# A nanobody against Desulfobotulus hemerythrin

## The starting interface

The starting design is a nanobody that lies across a helical face of hemerythrin from Desulfobotulus. All structures here are models, and every change in binding is computed rather than measured.

Target: MPDHFQWQAEYAIGDPEIDAQHRMLFELANRIVTIMDPRKNFSELKASLQSLFDYIDVHFDAEEQLMEEWNYPELENHRLLHDGIRKDMVLLLKDAKDLDQLKKDLDMIINSWVLVHIRNEDAKVGVFRQKQQGSGYA

Starting design: QVQLQESGGGLVQPGGSLRLSCAASGSIFSKLVLGWYRQPPGKQREWVATIFSNGLTVYADSVKGRFAISRDNAKNTVYLQMNDLKPEDTAVYYCNAQGRKSNSWGQGTQVTVSS

Co-folded model of the target and the binder:
Amino acid sequence: MPDHFQWQAEYAIGDPEIDAQHRMLFELANRIVTIMDPRKNFSELKASLQSLFDYIDVHFDAEEQLMEEWNYPELENHRLLHDGIRKDMVLLLKDAKDLDQLKKDLDMIINSWVLVHIRNEDAKVGVFRQKQQGSGYA
Amino acid sequence: QVQLQESGGGLVQPGGSLRLSCAASGSIFSKLVLGWYRQPPGKQREWVATIFSNGLTVYADSVKGRFAISRDNAKNTVYLQMNDLKPEDTAVYYCNAQGRKSNSWGQGTQVTVSS
Repeated sequence: MPDHFQWQAEYAIGDPEIDAQHRMLFELANRIVTIMDPRKNFSELKASLQSLFDYIDVHFDAEEQLMEEWNYPELENHRLLHDGIRKDMVLLLKDAKDLDQLKKDLDMIINSWVLVHIRNEDAKVGVFRQKQQGSGYA
Repeated sequence: QVQLQESGGGLVQPGGSLRLSCAASGSIFSKLVLGWYRQPPGKQREWVATIFSNGLTVYADSVKGRFAISRDNAKNTVYLQMNDLKPEDTAVYYCNAQGRKSNSWGQGTQVTVSS
């Protein structure tokens, strides 16, 4: 079965633990797509999504801590992006009433918000760090 | 804060098998996201496998089909069954437990795959 989301080396931000978490999120997203099989019951899918969202929350906290340690200048704007994703995840689970609605909303959240966030916004953190290390910041 | 202790490492020939265990101290084990990581000689630590609180598992590409992660919430233990071991699997293997606002690591167990 082909992977729906493909990790690329340019998504790395240069921290081994955060980069491992990003790789894990891509694998988890691919796994969740297979769980969205119509044969799965609604309760089982919700439980799986709760586990995904719990991990994303843990990951966002770890990433924000790293950005703070690196003195990333856009940290507060980045926290706002994370909080928006957290809010969407909470509302999705709270408002979901059937499998079709849940699948539609989930695809949007995973693909458009979580994985695109890693590719676009987290990559900026990596560019910042690379310049910081090249300039000899303390 | 959860304390973790790995065991089950050792020396094994290529093609062999090992089962790693990681015992956790703590009362909220069933809510933790549990994982195995490894640090090969001279390399950075890399992710191997994760098992979520609901039993969902994910694996790094390099170990898919050969390794299996499992958890026993009654025994507060996470396992890594490693089959068809290769020399490149040689590493110190670390257990990890992540909860809300917490991240705990074990001290590691050495796995050496050598002919």

Numbering runs sequentially along each chain, not by an antibody scheme. Edits always refer to the binder.

CDR2 residues T50, F52, L56 and V58, with framework W47, cover a largely nonpolar patch around target M24 and L28. Binder V33 and F52 meet target Y55, and binder N54 hydrogen-bonds to target S48 and S51. Binder R45, K64 and R100 form salt bridges with target E17, E27 and D57, respectively.

## CDR2 and the helical face

Round 1 combines L to R at position 56 with K to E at position 101, and predicted affinity falls sharply. Binder L56 rests against target L28, R31 and I35, while K101 has no steady partner. The variant cannot be placed reliably. An arginine beside target R31 could be repelled, but the charge reversal at 101 may also contribute.

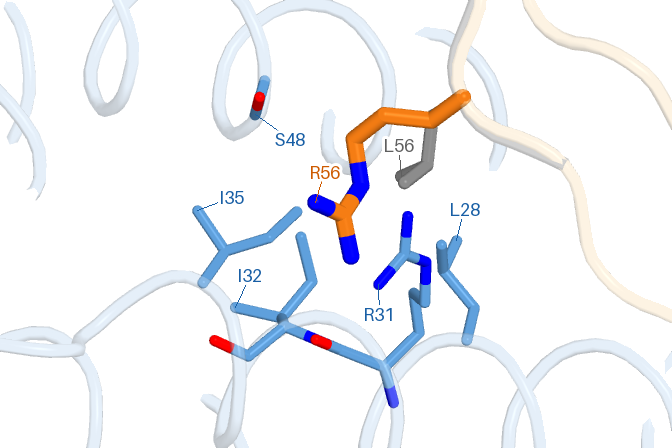
L to R at 56, laid onto the earlier pose near target L28, R31 and I35, with the old side chain gray, the new one orange and target residues blue. These views use one predicted model apiece and draw its polar contacts as dashes; the text follows the consensus of the predictions, so the two can differ.

Round 2 pairs F to T at position 52 with G to R at position 99, leaving predicted affinity about the same. The binder's phenylalanine reaches target L28, S51 and Y55, whereas threonine only grazes S51. Position 99 stays peripheral, but binder R100 gains a salt bridge to target D61. A loss and a gain may be cancelling. Neither edit is kept.

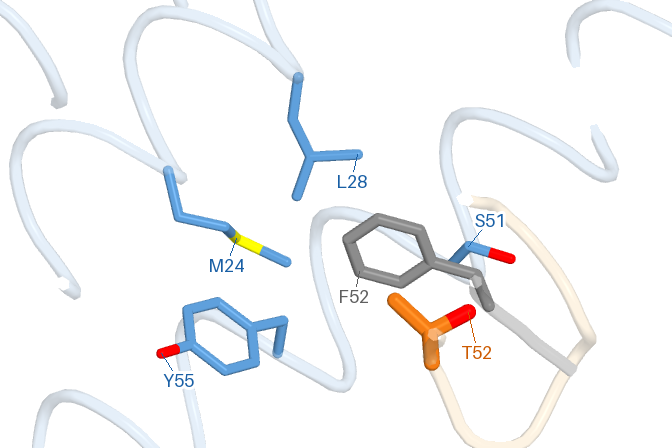
F to T at 52, with target M24, L28, S51 and Y55.

V to P at position 58, in round 3, is predicted to destabilize the complex severely. The valine sits among target M24, E27, L28 and R31; with proline, no dependable binding mode emerges. Proline restricts the backbone and removes an amide hydrogen, which probably distorts this strand of the binder.

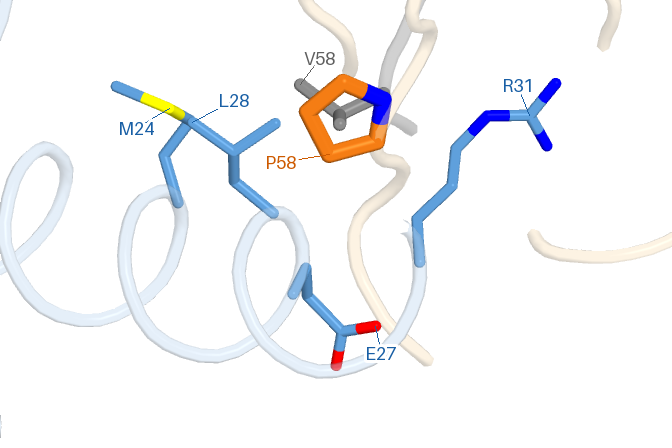
V to P at 58, with target M24, E27, L28 and R31.

## CDR3 and the interface rim

Round 4 makes G to T at position 99 and K to Y at position 101, with essentially no change in predicted affinity. Like the glycine, threonine only brushes target V58, and position 101 still finds no lasting partner. The starting design remains the working design.

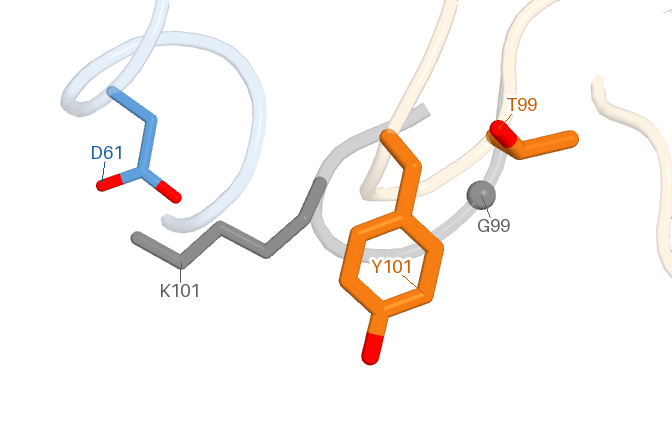
G to T at 99 and K to Y at 101, with target D61.

In round 5, G to K at position 99 is predicted to stabilize the complex. The lysine itself hardly meets target V58, but its neighbors engage more: binder Q98 gains a hydrogen bond to target Y55, and binder R100 settles against target D57 and D61. The benefit seems indirect, perhaps from a better-positioned loop or extra positive charge near an acidic patch. Threonine and arginine bring no net gain here, though each comes with a second edit. K99 enters the working design.

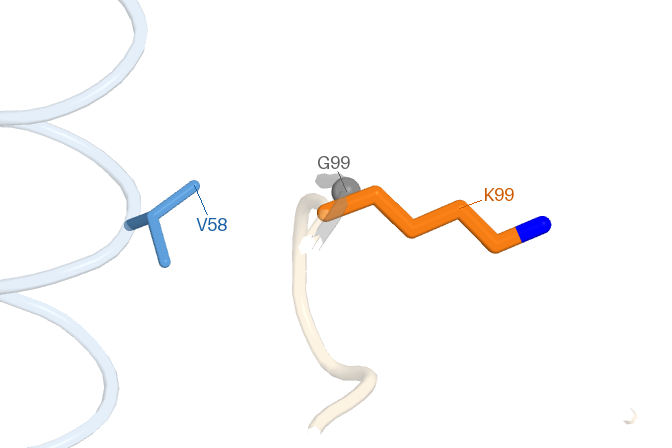
G to K at 99, with target V58.

Predicted affinity holds steady in round 6, with Y to L at position 59. Either side chain makes only glancing contact with target E27, so the position seems to contribute little. Y59 stays.

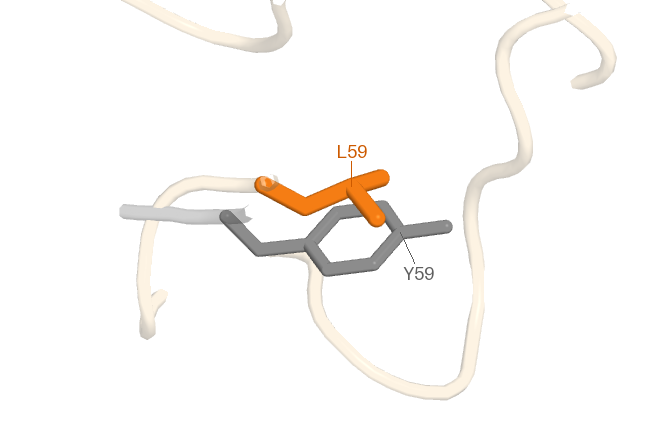
Y to L at 59, with no target residue close enough to be drawn.

Round 7 introduces Q to R at position 98 and K to G at position 101, and predicted affinity drops steeply. Binder Q98 touches and hydrogen-bonds to target Y55; the arginine instead pairs with target E17. G101 loses the lysine's faint contact with target D61. Binder W47 also leaves target R23 and E27, and binder L56 leaves target R31. This suggests a shifted binder, with the new salt bridge failing to repay the lost packing.

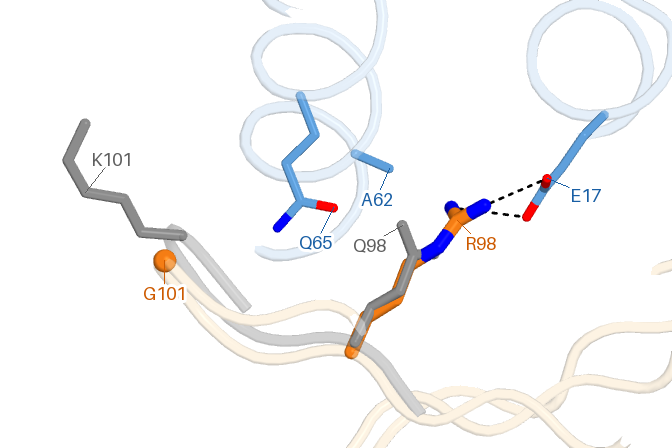
Q to R at 98 and K to G at 101, with the old binder laid onto the new pose near target E17, A62 and Q65.

## CDR2 around target M24 and L28

T to E at position 50 and S to D at position 53 make up round 8, and are predicted to destabilize the complex greatly. Binder T50 touches target M24, while S53 has no regular contact. The model finds no convincing placement for the variant. Burying a carboxylate against methionine should be costly, although the aspartate's part cannot be separated.

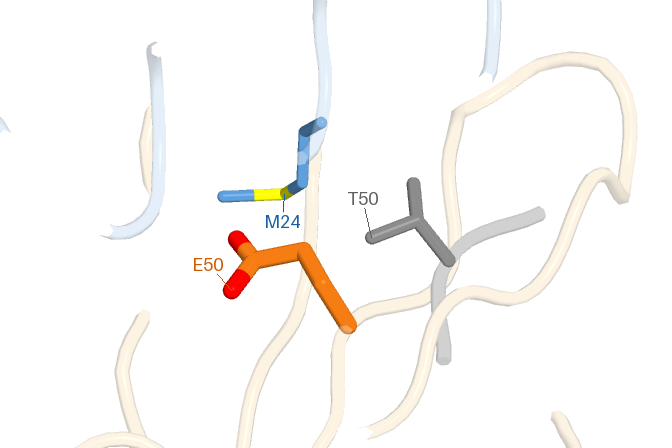
T to E at 50, with target M24.

Round 9 tries T to L at position 50 alone, and predicted affinity falls a long way. Leucine should suit target M24 chemically, yet threonine's contact gives way to an uncertain pose. The likely constraint is space, which would also count against glutamate.

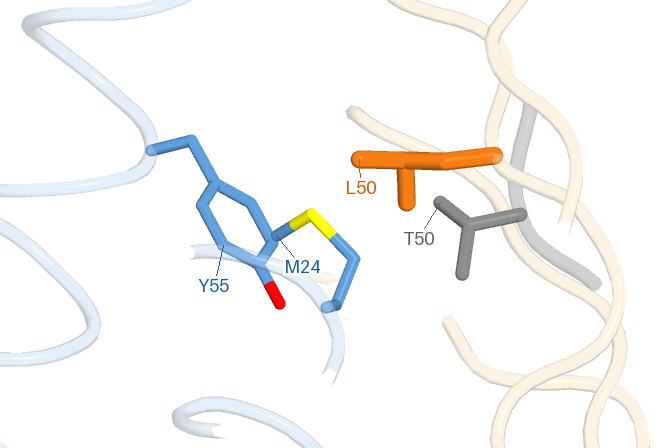
T to L at 50, with target M24 and Y55.

With F to H at position 52 and N to Y at position 54, round 10 lowers predicted affinity. Histidine keeps the phenylalanine's contacts with target L28 and Y55 and adds M24 and S51. Tyrosine leans on target S51, which the asparagine only skims. However, binder W47 loses target M24 and E27, and binder V58 trades target L28 for M24. A more polar ring on a nonpolar patch, or extra bulk at 54, may unsettle the fit. Both edits are dropped.

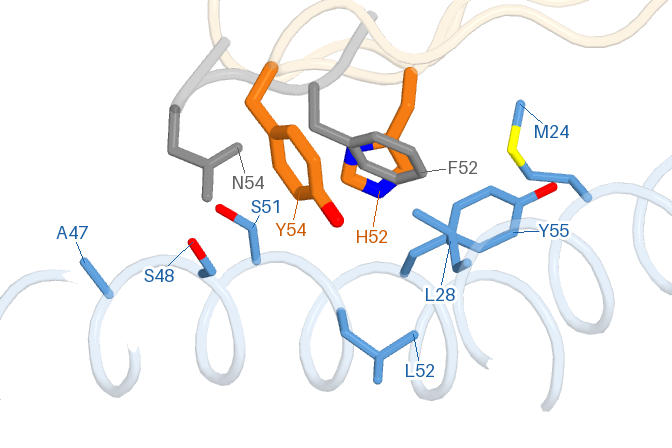
F to H at 52 and N to Y at 54, with target M24, L28, S51 and Y55.

Round 11 joins L to V at position 56 with V to I at position 58, and predicted affinity rises sharply. Binder V56 keeps target R31, gives up L28 and reaches A47 and S51. Binder I58 keeps target E27 and L28 and exchanges R31 for M24. Shortening one side chain while lengthening the other plausibly seats CDR2 more snugly, though neither edit is tested alone. Binder R100 gains contact with target V58 but loses its salt bridge to D57. Both edits join K99 in the working design.

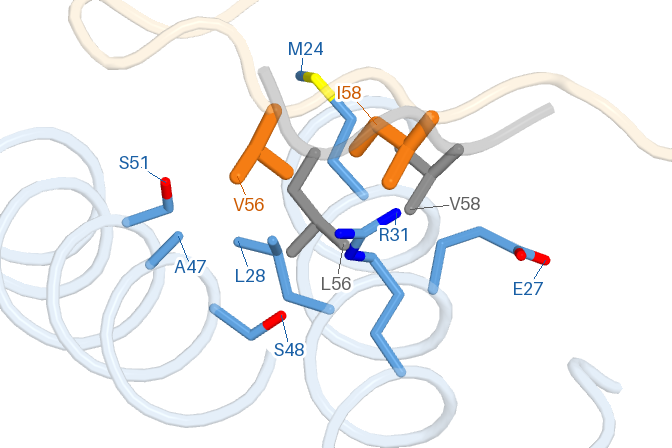
L to V at 56 and V to I at 58, with target M24, E27, L28, R31, A47 and S51.

In round 12, T to I at position 50 and F to W at position 52 are predicted to destabilize the complex heavily. Binder T50 meets target M24, and binder F52 meets target L28, S51 and Y55; the variant has no trustworthy pose. Enlarging both probably overfills the space, consistent with the earlier results at 50.

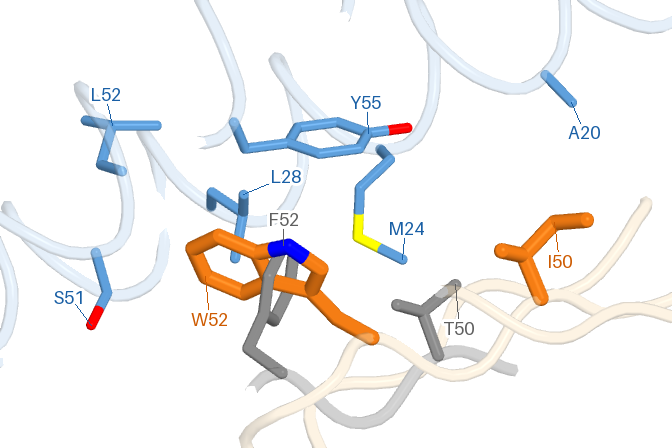
T to I at 50 and F to W at 52, with target M24, L28, S51 and Y55.

## CDR3 and CDR1 around target Y55 and D57

Round 13 brings R to W at position 100 and K to F at position 101, and predicted affinity plunges. Binder R100 lies along target D57 and V58 and forms a salt bridge with target D61, which binder K101 also brushes. The variant's placement is unresolved. Two aromatics remove both positive charges facing this acidic patch, a plausible cause.

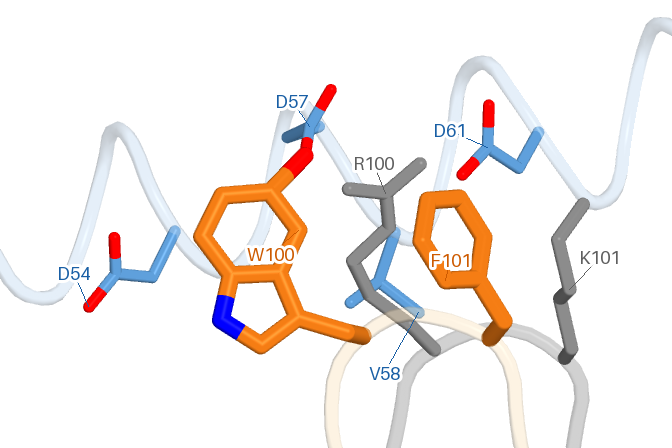
R to W at 100 and K to F at 101, with target D54, D57, V58 and D61.

R to Y at position 100 alone, in round 14, also produces a large fall in predicted affinity. Again no reliable pose remains, so replacing this arginine is enough to do the damage. Its reach and its pairing with target D61 apparently outweigh any repulsion from nearby target R86.

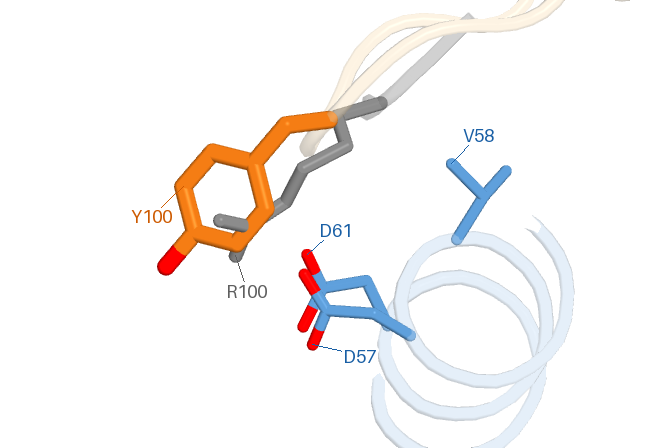
R to Y at 100, with target D57, V58 and D61.

Round 15, V to I at position 33, leaves predicted affinity effectively unchanged. Both side chains rest on target Y55, and contacts elsewhere shuffle slightly. The extra carbon seems tolerated without adding anything, and V33 stays.

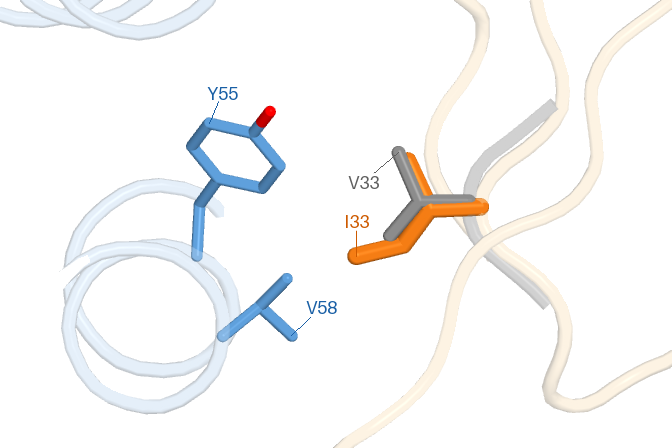
V to I at 33, with target Y55 and V58.

Round 16 combines V to M at position 33 with Q to F at position 98, and is predicted to destabilize the complex drastically. Both original residues touch target Y55, and the variant cannot be positioned with any certainty. Phenylalanine cannot make glutamine's hydrogen bond, and two larger side chains may crowd the tyrosine. Either edit could be responsible.

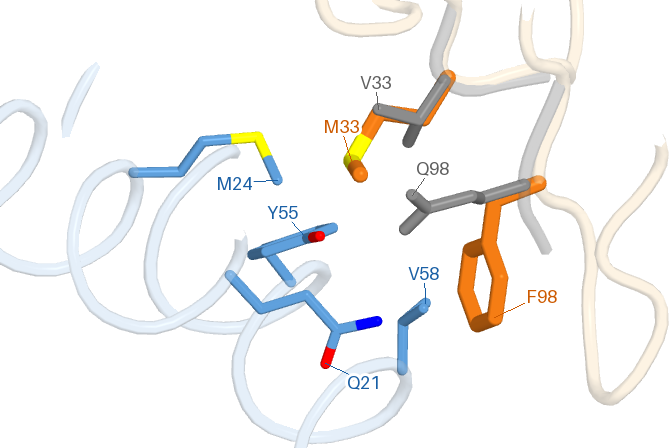
V to M at 33 and Q to F at 98, laid onto the earlier pose near target Q21, M24, Y55 and V58.

## The final design

The best design is the one from round 11, carrying V56, I58 and K99. Its predicted affinity is far above the starting design's, and its interface is modelled with confidence.

Final design: QVQLQESGGGLVQPGGSLRLSCAASGSIFSKLVLGWYRQPPGKQREWVATIFSNGVTIYADSVKGRFAISRDNAKNTVYLQMNDLKPEDTAVYYCNAQKRKSNSWGQGTQVTVSS

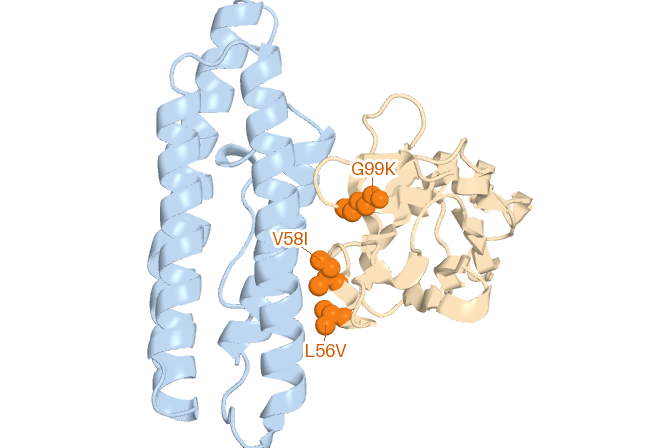
The whole final complex, with the target pale blue, the binder pale orange and side chains that differ from the start as orange spheres.

## What the target wants

The predictions favor a close, mostly nonpolar fit over target M24 and L28, supplied by binder W47, a small T50, F52 and the pairing of V56 with I58. At target Y55, they favor a branched aliphatic residue at binder position 33 and a hydrogen-bonding glutamine at 98. The acidic patch at target D57 and D61 suits binder R100, with K99 apparently helping indirectly.

Polar contacts complete the modelled rim, though their contributions are not isolated: binder N54 with target S51 and the A47 backbone, binder K64 with target E27, and binder N103 and W105 with target E17.

The clearest things to avoid are proline at binder position 58, a larger side chain at 50 and an aromatic at 100. Paired edits also counsel caution over arginine at 56, tryptophan at 52 and replacing Q98. Throughout, well-fitted side chains fare better in the predictions than added bulk.